The starting design is a nanobody that sits against strands and adjoining loops of its target, an HNH endonuclease signature motif containing protein. All structures and binding effects described here are computed rather than measured.

Target sequence: MSNRYIPAEIRRNLRQEARFGCVLCGSPIIEYHHIVPFHEIKKHIEEKMVVVCPEHHHRADCGEVPREVLYRAKKSPYNLKNEVISKDFFLRDYDHLKIKAGSNTFIRTPELIVVDGEPLLEIHKDEGIAKIDAKFYNRHNKLLAEIINNEWFAYRSSEFWDVQYSPGHLKINRSAGNILMDFKFHDDIVNLTARMYFNGHIIDLQPNQTVLGNNTISNSVIADCEAGIVLNYGHKK

Starting binder: QVQLVESGGALVQPGGSLRLSCAASGFTLRDYYIRWYRQAPGKEREWVAGMKGRIGYTSYEDSVKGRFTISRDDARNTVYLQMNSLKPEDTAVYYCNVGSSTGYWGQGTQVTVSS

This is the structural model for those sequences.
């Protein structure tokens, strides 16, 4: 009996070569397709595998997509020509949503974290439904990724090491072991882990500790405020 | 130094058009939320239009939808508000803003729609 579980390193390599989306249409909701069926060779050979969305995976399994087309798309994937990778997601009722940003919890607080007048993490109510906005900067105030009204955007020019999306979970790595953001949402709970910057100040949102510039703020519950954490440092020299 | 400078305000007749400009210096405009606000005499400042993020997601206040268009020229680090089919109720000082209410504001440019 062959092991059909695909090793994580192979899956990551395949995502990277595909530029984090279906090689045919760019969708970040992806599956790993064996161009030569696994039952024929009984091992995972990266050169014979490709990243596709569920729709194209089904069409390939049905024989509609020739192997040569898949190999060509593997070498020149759809996202090679596109600046942005994005997908919408859905949150639930605004009034009951709990947002754990690092080690602090925010409830019905529209501006969760504001630094030097820039709202880095926000939420608003749209017909009862929660809509989140978030911005992720590097040390030089370059916007690497963002969320706008429950749609995330990862920019190709940010040269991410890895971008992984599945329903309820977005994870973006800047480099091996360096997580820019890990965004999970399920029911009435959002968990955000992130390590980023704004105006040169670290914004480190971790489950057990939150560091904002020179301040450590952890284990707080902030409810029914207009703004949660507001810090004014000015641009770091 | 961070600076926003609005221009293009003028006196126009109803049904006319204007294009406002907001030139930014000291930062890269496309990496921020950019908003146009307006304030008529005796009224509170109200949001008119916005452009979010590098992707340039646009949104508009209901009364200006279809008449006003926000756009951005990244090479000139400038945002524009194209205002068509102007009405007397559009008379206001128009401001551009980056960030939240505590962010950066220009000094404004006067738009007057009058016969």
């Amino acid at each position: 009996m062959s092991n059909r579980y695909i090793p994580a390193e192979i899956r990551r390599n395949l995502r990277q070569e595909a530029r984090f989306g279906c090689v045919l249409c760019g969708s970040p909701i992806i599956e790993y397709h064996h161009i030569v069926p696994f039952h024929e060779i009984k091992k995972h050979i990266e050169e014979k595998m490709v990243v596709v969305c569920p729709e194209h995976h089904h069409r390939a399994d049905c024989g509609e997509v020739p192997r040569e087309v898949l190999y060509r798309a593997k070498k020149s994937p759809y996202n090679l020509k596109n600046e942005v990778i994005s997908k919408d997601f859905f949150l639930r009722d605004y009034d009951h949503l709990k947002i754990k940003a690092g080690s602090n919890t925010f409830i019905r607080t529209p501006e969760l974290i504001v630094v030097d007048g820039e709202p880095l993490l926000e939420i608003h109510k749209d017909e009862g439904i929660a809509k989140i906005d978030a911005k992720f900067y590097n040390r030089h105030n370059k916007l690497l990724a963002e969320i706008i009204n429950n749609e995330w955007f990862a920019y190709r020019s940010s040269e991410f090491w890895d971008v992984q999306y599945s329903p309820g979970h977005l994870k973006i790595n800047r480099s091996a072991g360096n997580i820019l953001m890990d965004f999970k949402f399920h029911d009435d709970i959002v968990n955000l882990t992130a390590r980023m910057y704004f105006n040169g100040h670290i914004i480190d949102l971790q489950p057990n500790q939150t560091v904002l510039g020179n301040n450590t703020i952890s284990n707080s519950v902030i409810a029914d405020c207009e703004a949660g954490i507001v810090l004014n440092y000015g641009h770091k020299k | 130094q961070v600076q926003l400078v609005e221009s293009g305000g003028a006196l126009v007749q109803p049904g006319g058009s204007l294009r406002l400009s907001c030139a930014a210096s000291g930062f890269t405009l496309r990496d921020y939320y950019i908003r146009w606000y307006r304030q008529a005499p005796g009224k509170e400042r109200e949001w008119v239009a916005g452009m979010k993020g590098r992707i340039g997601y646009t949104s508009y206040e209901d009364s200006v939808k279809g008449r006003f268009t926000i756009s951005r020229d990244d090479a000139r680090n400038t945002v524009y508000l194209q205002m068509n089919s102007l009405k007397p109720e559009d008379t206001a000082v128009y401001y551009c803003n980056v960030g939240s209410s505590t962010g950066y504001w220009g000094q404004g440019t006067q738009v007057t729609v009058s016969s």

Numbering runs sequentially along each chain, without an antibody scheme. In the binder's CDR1, Asp31 touches target Tyr137 and Leu143, while Tyr32 meets target Glu118, Asn141 and Phe198. In CDR2, Lys52 pairs with target Asp133, Arg54 lies against target Leu143 and Tyr155, and Ile55 and Tyr57 cover target Phe153 and Ile148, respectively. CDR3 reaches the backbone of target Gly117 through Ser100. This design is the first parent sequence, and each variant is compared with the parent current at the time.

## Variant 1: R54P

With R54P in CDR2, the modelled interaction gets weaker. Besides its packing, Arg54 forms a salt bridge with target Glu83 and hydrogen-bonds through its backbone to target Glu146. Proline lacks both the long side chain and the backbone NH, which may explain the loss, though the variant cannot be placed reliably.

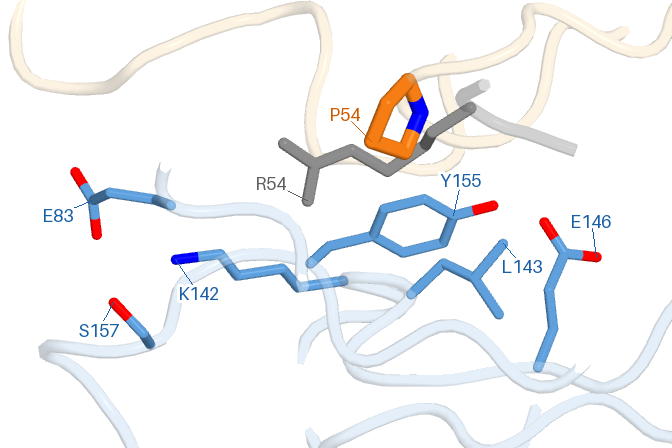
R54P is shown with the old side chain gray, the new one orange and target residues blue, including Glu83, Leu143, Glu146 and Tyr155. The close-ups each come from a single predicted structure, whose polar contacts are dashed; the text goes by what most predictions agree on, which may be fewer bonds.

## Variant 2: Y33V

The CDR1 edit Y33V weakens the modelled interaction. Tyr33 only grazes a largely charged target patch that includes Glu122, Asp133 and Lys135. Valine's contacts are uncertain, but a purely nonpolar side chain has no hydrogen bonds to offer these residues.

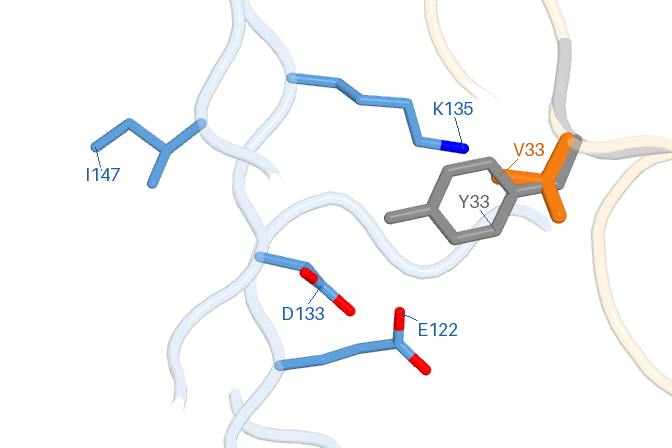
Y33V is laid onto the parent's pose beside target Glu122, Asp133, Lys135 and Ile147.

## Variant 3: G53S

Adding a small side chain with G53S makes the modelled interaction weaker. Gly53, in CDR2, makes only glancing contact with target Leu143, Glu146 and Ile148, and the variant has no dependable pose. The contacts do not explain the result; the loop may need glycine's conformational freedom.

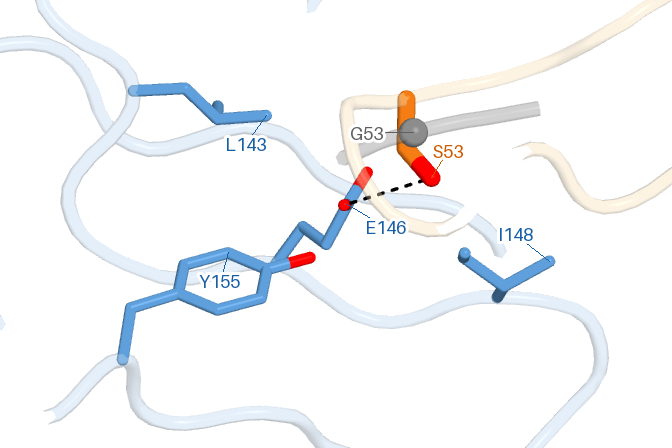
G53S appears with target Leu143, Glu146, Ile148 and Tyr155.

## Variant 4: I55W

I55W, also in CDR2, gives a weaker modelled interaction. Ile55 rests against target Phe153 on a strand. Tryptophan is hydrophobic too, but its broad ring may be too large here, an inference with no trustworthy placement to confirm it.

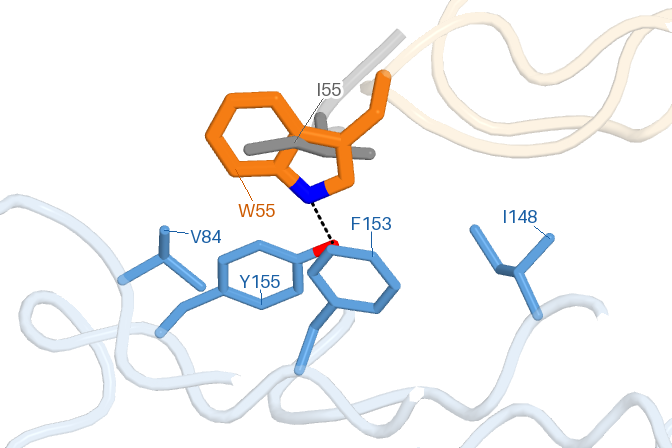
I55W is drawn among target Val84, Ile148, Phe153 and Tyr155.

## Variant 5: D31Y

The modelled interaction gets weaker with D31Y in CDR1. Asp31 lies against target Leu143 while its backbone hydrogen-bonds to target Tyr137. Where tyrosine would sit is unclear, but its bulk could hinder that close approach.

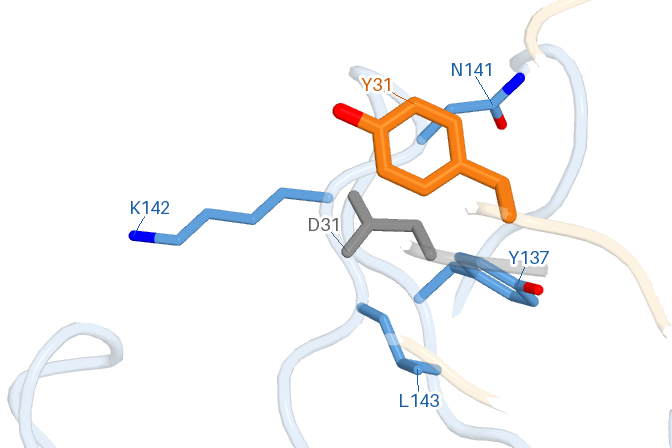
D31Y is shown near target Tyr137, Asn141, Lys142 and Leu143.

## Variant 6: D31F

D31F likewise weakens the modelled interaction. No reliable pose shows whether the contacts with target Tyr137 and Leu143 survive. Since both aromatic residues lose ground, ring size or the loss of a small polar group is a likelier cause than tyrosine's hydroxyl.

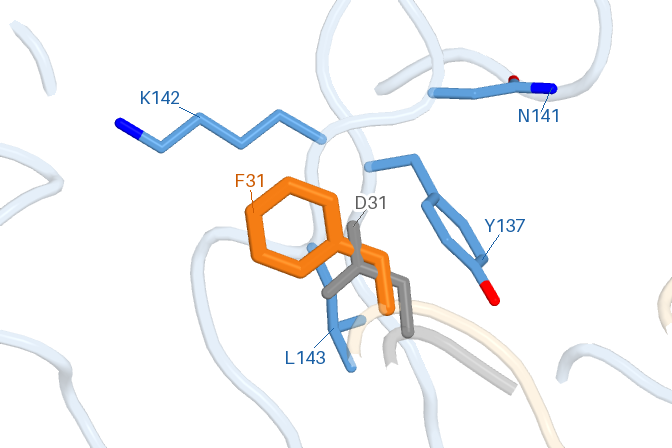
Target Tyr137, Asn141, Lys142 and Leu143 accompany D31F.

## Variant 7: G103K

In CDR3, G103K leaves the modelled interaction weaker. Gly103 just brushes target Gly117, so there is little direct contact to lose, and the variant's position is uncertain. A change in loop shape is possible, but the contacts give no explanation.

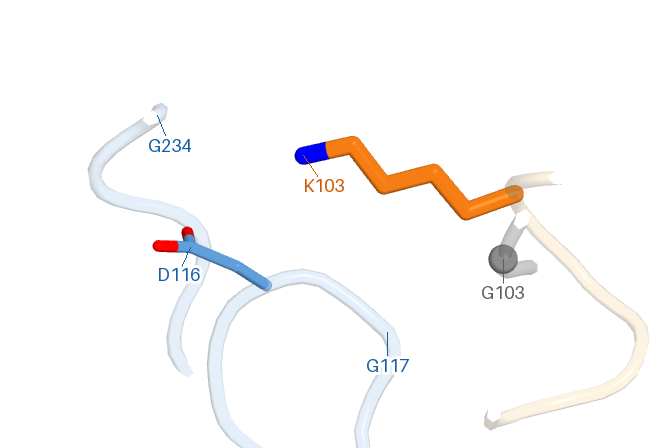
G103K appears with target Asp116, Gly117 and Gly234.

## Variant 8: S100D

A weaker modelled interaction follows S100D in CDR3, so the starting design remains the parent sequence. Ser100 uses both its backbone and its hydroxyl to bond to the backbone of target Gly117. Aspartate cannot donate as a hydroxyl does, and its charge may be unwelcome near target Glu111, although its placement is unresolved.

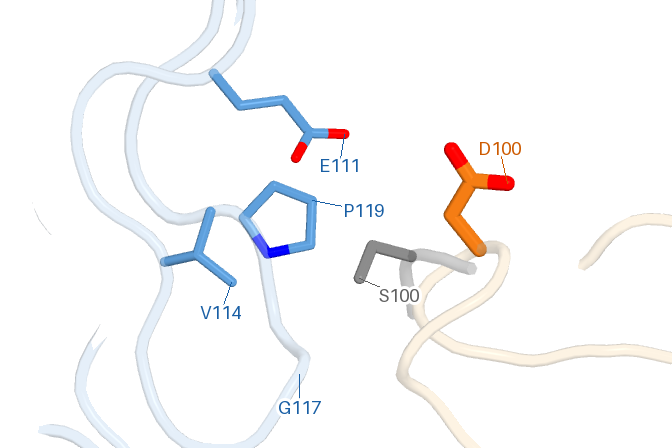
S100D is overlaid on the parent's pose with target Glu111, Val114, Gly117 and Pro119.

## Variant 9: Y33N

With Y33N in CDR1, the modelled interaction gets stronger, and this variant becomes the parent sequence. Where tyrosine only skims the surface, Asn33 hydrogen-bonds to target Lys135. Taken with valine's result, this suggests that the charged patch favors a compact polar group, and that smallness alone is insufficient.

CDR2 also adjusts. The Ile55 backbone gains hydrogen bonds to target Glu146 and Tyr155, while Lys52 loses its packing against target Ile148, as does Arg54 against target Leu143.

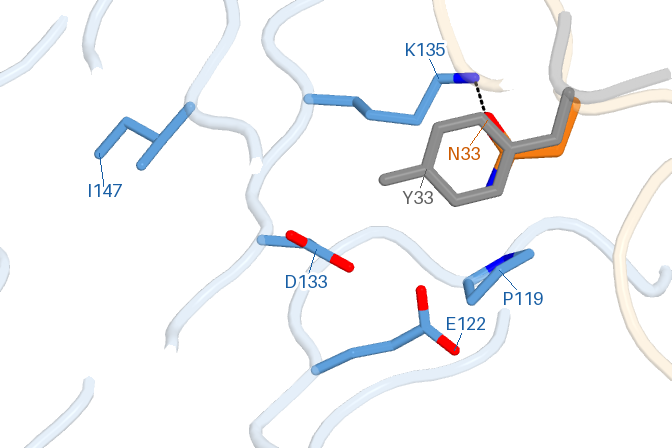
Y33N is shown with target Pro119, Glu122, Asp133, Lys135 and Ile147.

## Variant 10: R54N

R54N makes the modelled interaction much weaker than the new parent's. There, Arg54 lies against target Tyr155 and hydrogen-bonds to target Ser157 and the Leu143 backbone. Asparagine yields no credible pose, and is probably too short and polar to cover this partly hydrophobic surface.

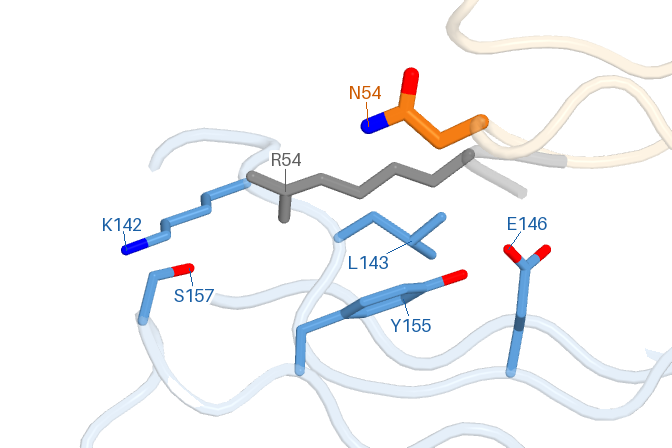
R54N is drawn beside target Leu143, Glu146, Tyr155 and Ser157.

## Variant 11: K52N

The modelled interaction weakens sharply with K52N in CDR2. Lys52 forms a salt bridge with target Asp133, which a shorter, neutral asparagine cannot reproduce. The variant cannot be positioned with confidence, but the size of the loss suggests that this charge pair is an anchor.

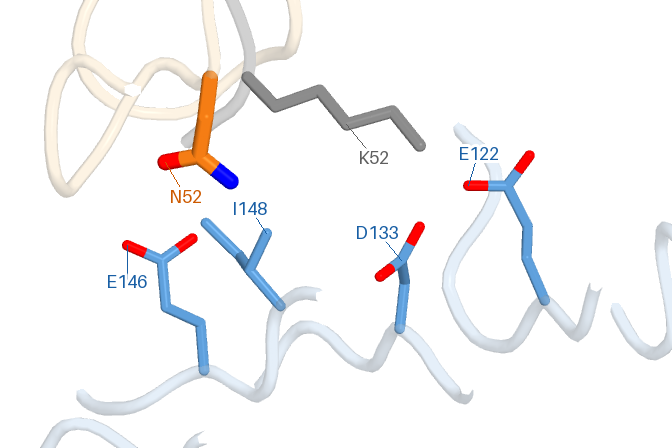
K52N is superimposed on the parent's pose near target Glu122, Asp133, Glu146 and Ile148.

## Variant 12: R54Y

Introducing a ring with R54Y weakens the modelled interaction. Tyr54 keeps the backbone bond to target Glu146 but loses arginine's contacts with target Leu143, Tyr155 and Ser157. Binder Ile55 gains packing against target Ile148 and Tyr155 while losing its bond to the latter, and binder Asp31 and Ser100 also give up contact. A rigid ring seems to fit less well than an aliphatic chain.

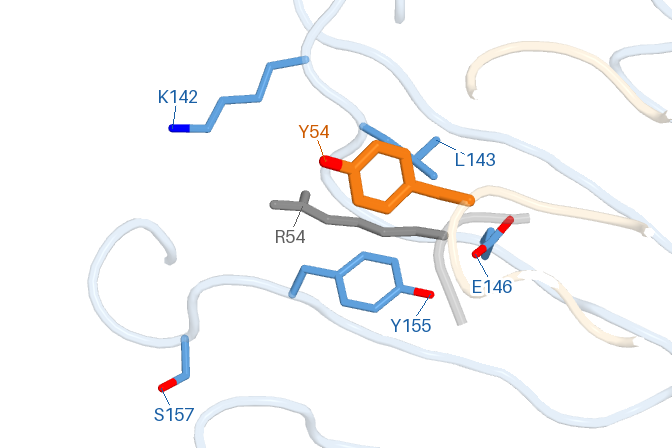
R54Y appears among target Lys142, Leu143, Glu146, Tyr155 and Ser157.

## Variant 13: R54P

Made in the parent carrying Asn33, R54P gives a much weaker modelled interaction. Again there is no dependable structure to inspect. Proline plausibly sacrifices the packing against target Tyr155 and disturbs the backbone that bonds to target Glu146.

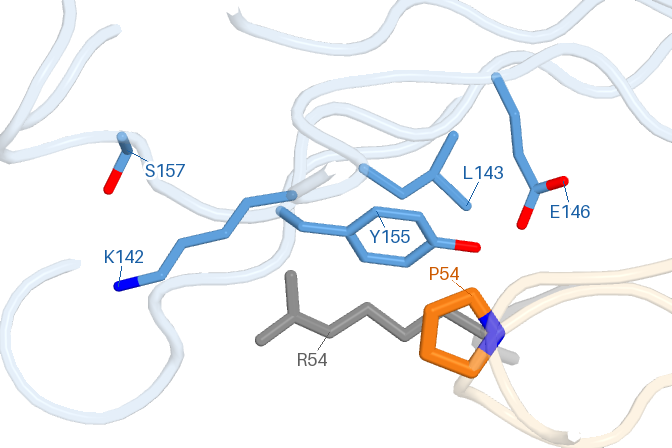
R54P is shown with target Lys142, Leu143, Glu146, Tyr155 and Ser157.

## Variant 14: D31N

D31N leaves the modelled interaction about the same and is not carried forward. Asn31 retains the backbone bond to target Tyr137 and leans on that ring, giving up contact with target Lys142 and Leu143. Elsewhere, binder Asn33 gains a backbone bond to target Glu118 and Arg54 a salt bridge to target Glu83, while Tyr32 loses its bond to target Asn141. Position 31 appears to need modest size or polarity more than negative charge.

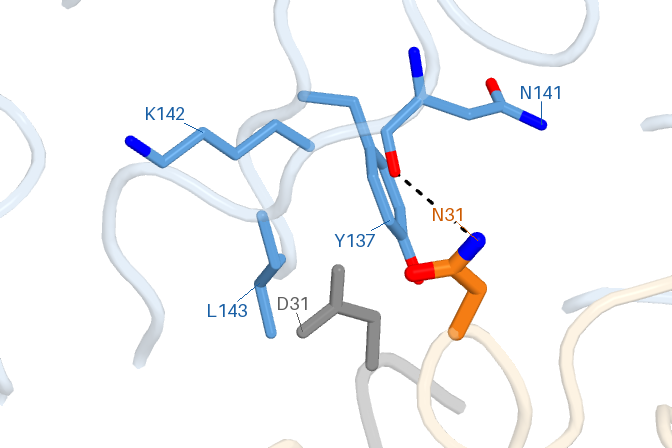
D31N is drawn next to target Tyr137, Asn141, Lys142 and Leu143.

## Variant 15: Y32R

The CDR1 edit Y32R makes the modelled interaction much stronger and joins Y33N in the parent sequence. Arg32 keeps tyrosine's packing against target Phe198 but drops the hydrogen bond to target Asn141. Around it, binder Asn33 gains a hydrogen bond to target Glu122, Lys52 packs against target Asp133, and Asp31 trades its backbone bond to target Tyr137 for packing. The bonds from binder Arg54 to target Ser157 and from binder Ile55 to target Tyr155 disappear.

These exchanges do not clearly explain so large a gain. Positive charge may suit the acidic surroundings, including target Glu118, but Arg32 shows no salt bridge.

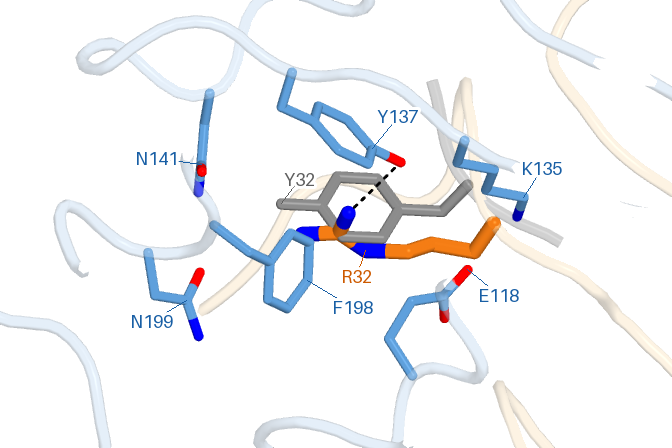
Y32R appears with target Glu118, Lys135, Tyr137, Asn141 and Phe198.

## Variant 16: S101K

After S101K in CDR3, the modelled interaction is essentially unchanged, and the parent keeps serine. Either residue bonds to target Glu111 through its backbone, which may be why the side chain matters little. Neighbouring binder Ser100 gains a hydrogen bond to that glutamate, but loses its side-chain bond to target Gly117 and its packing against target Pro119.

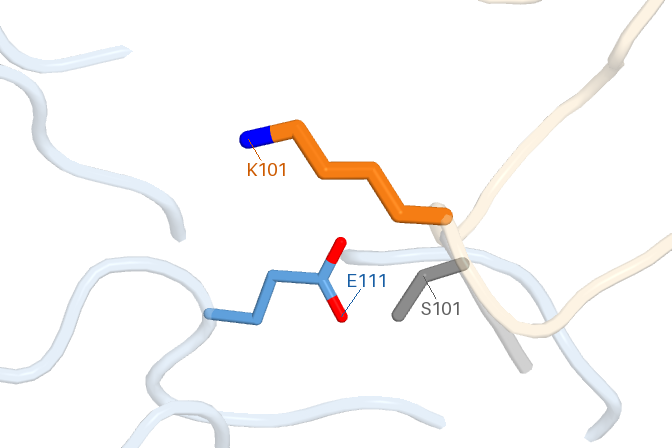
S101K is shown beside target Glu111.

## Variant 17: R54L

The modelled interaction holds roughly level with R54L, so arginine stays. Leu54 reproduces the packing against target Leu143 and Tyr155 and the backbone bond to target Glu146, while binder Asp31 gains a hydrogen bond to target Tyr137. In this parent at least, arginine's aliphatic stem seems to matter more than its charge.

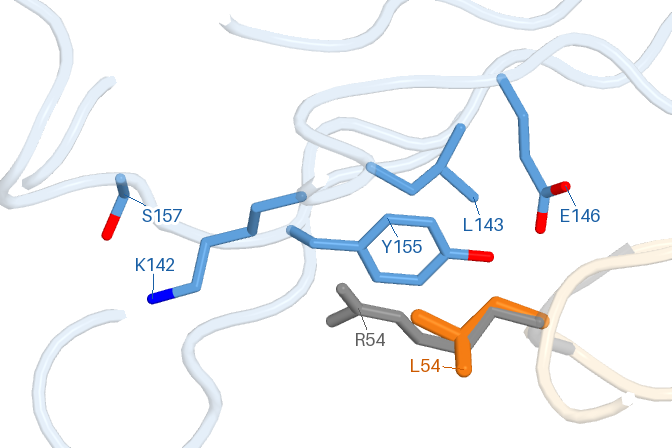
R54L is drawn with target Lys142, Leu143, Glu146, Tyr155 and Ser157.

## The resulting design and the target's preferences

The best design carries Y32R and Y33N. Its modelled interaction is much stronger than the starting design's, and its interface is predicted with confidence.

Final binder: QVQLVESGGALVQPGGSLRLSCAASGFTLRDRNIRWYRQAPGKEREWVAGMKGRIGYTSYEDSVKGRFTISRDDARNTVYLQMNSLKPEDTAVYYCNVGSSTGYWGQGTQVTVSS

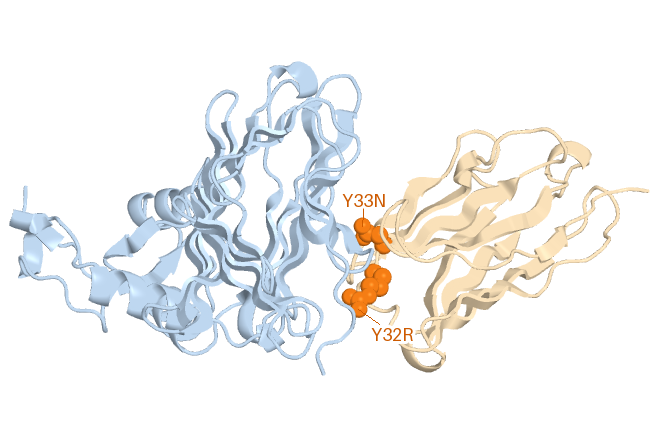
The whole final complex is shown with the target pale blue, the binder pale orange and the side chains changed by Y32R and Y33N as orange spheres.

In CDR1, the predictions favor a small polar residue at position 31 beside target Tyr137, arginine at 32 against target Phe198, and asparagine at 33 bonding to target Glu122 and Lys135. In CDR2, they favor lysine at 52 opposite target Asp133, glycine at 53, and isoleucine at 55 against target Phe153. Position 54 suits an aliphatic stretch, from arginine or leucine, across target Leu143 and Tyr155. Binder Tyr57 contacts target Ile148 and Asn149, though alternatives there are untested. CDR3 relies largely on backbone hydrogen bonds, with serine preferred at 100 and either serine or lysine tolerated at 101.

The predictions argue against aromatic rings at binder position 31, valine at 33, and trading the charge at 52 for asparagine. They also disfavor proline, asparagine or tyrosine at 54, tryptophan at 55, aspartate at 100, and replacing the glycines at 53 and 103 with serine and lysine, respectively.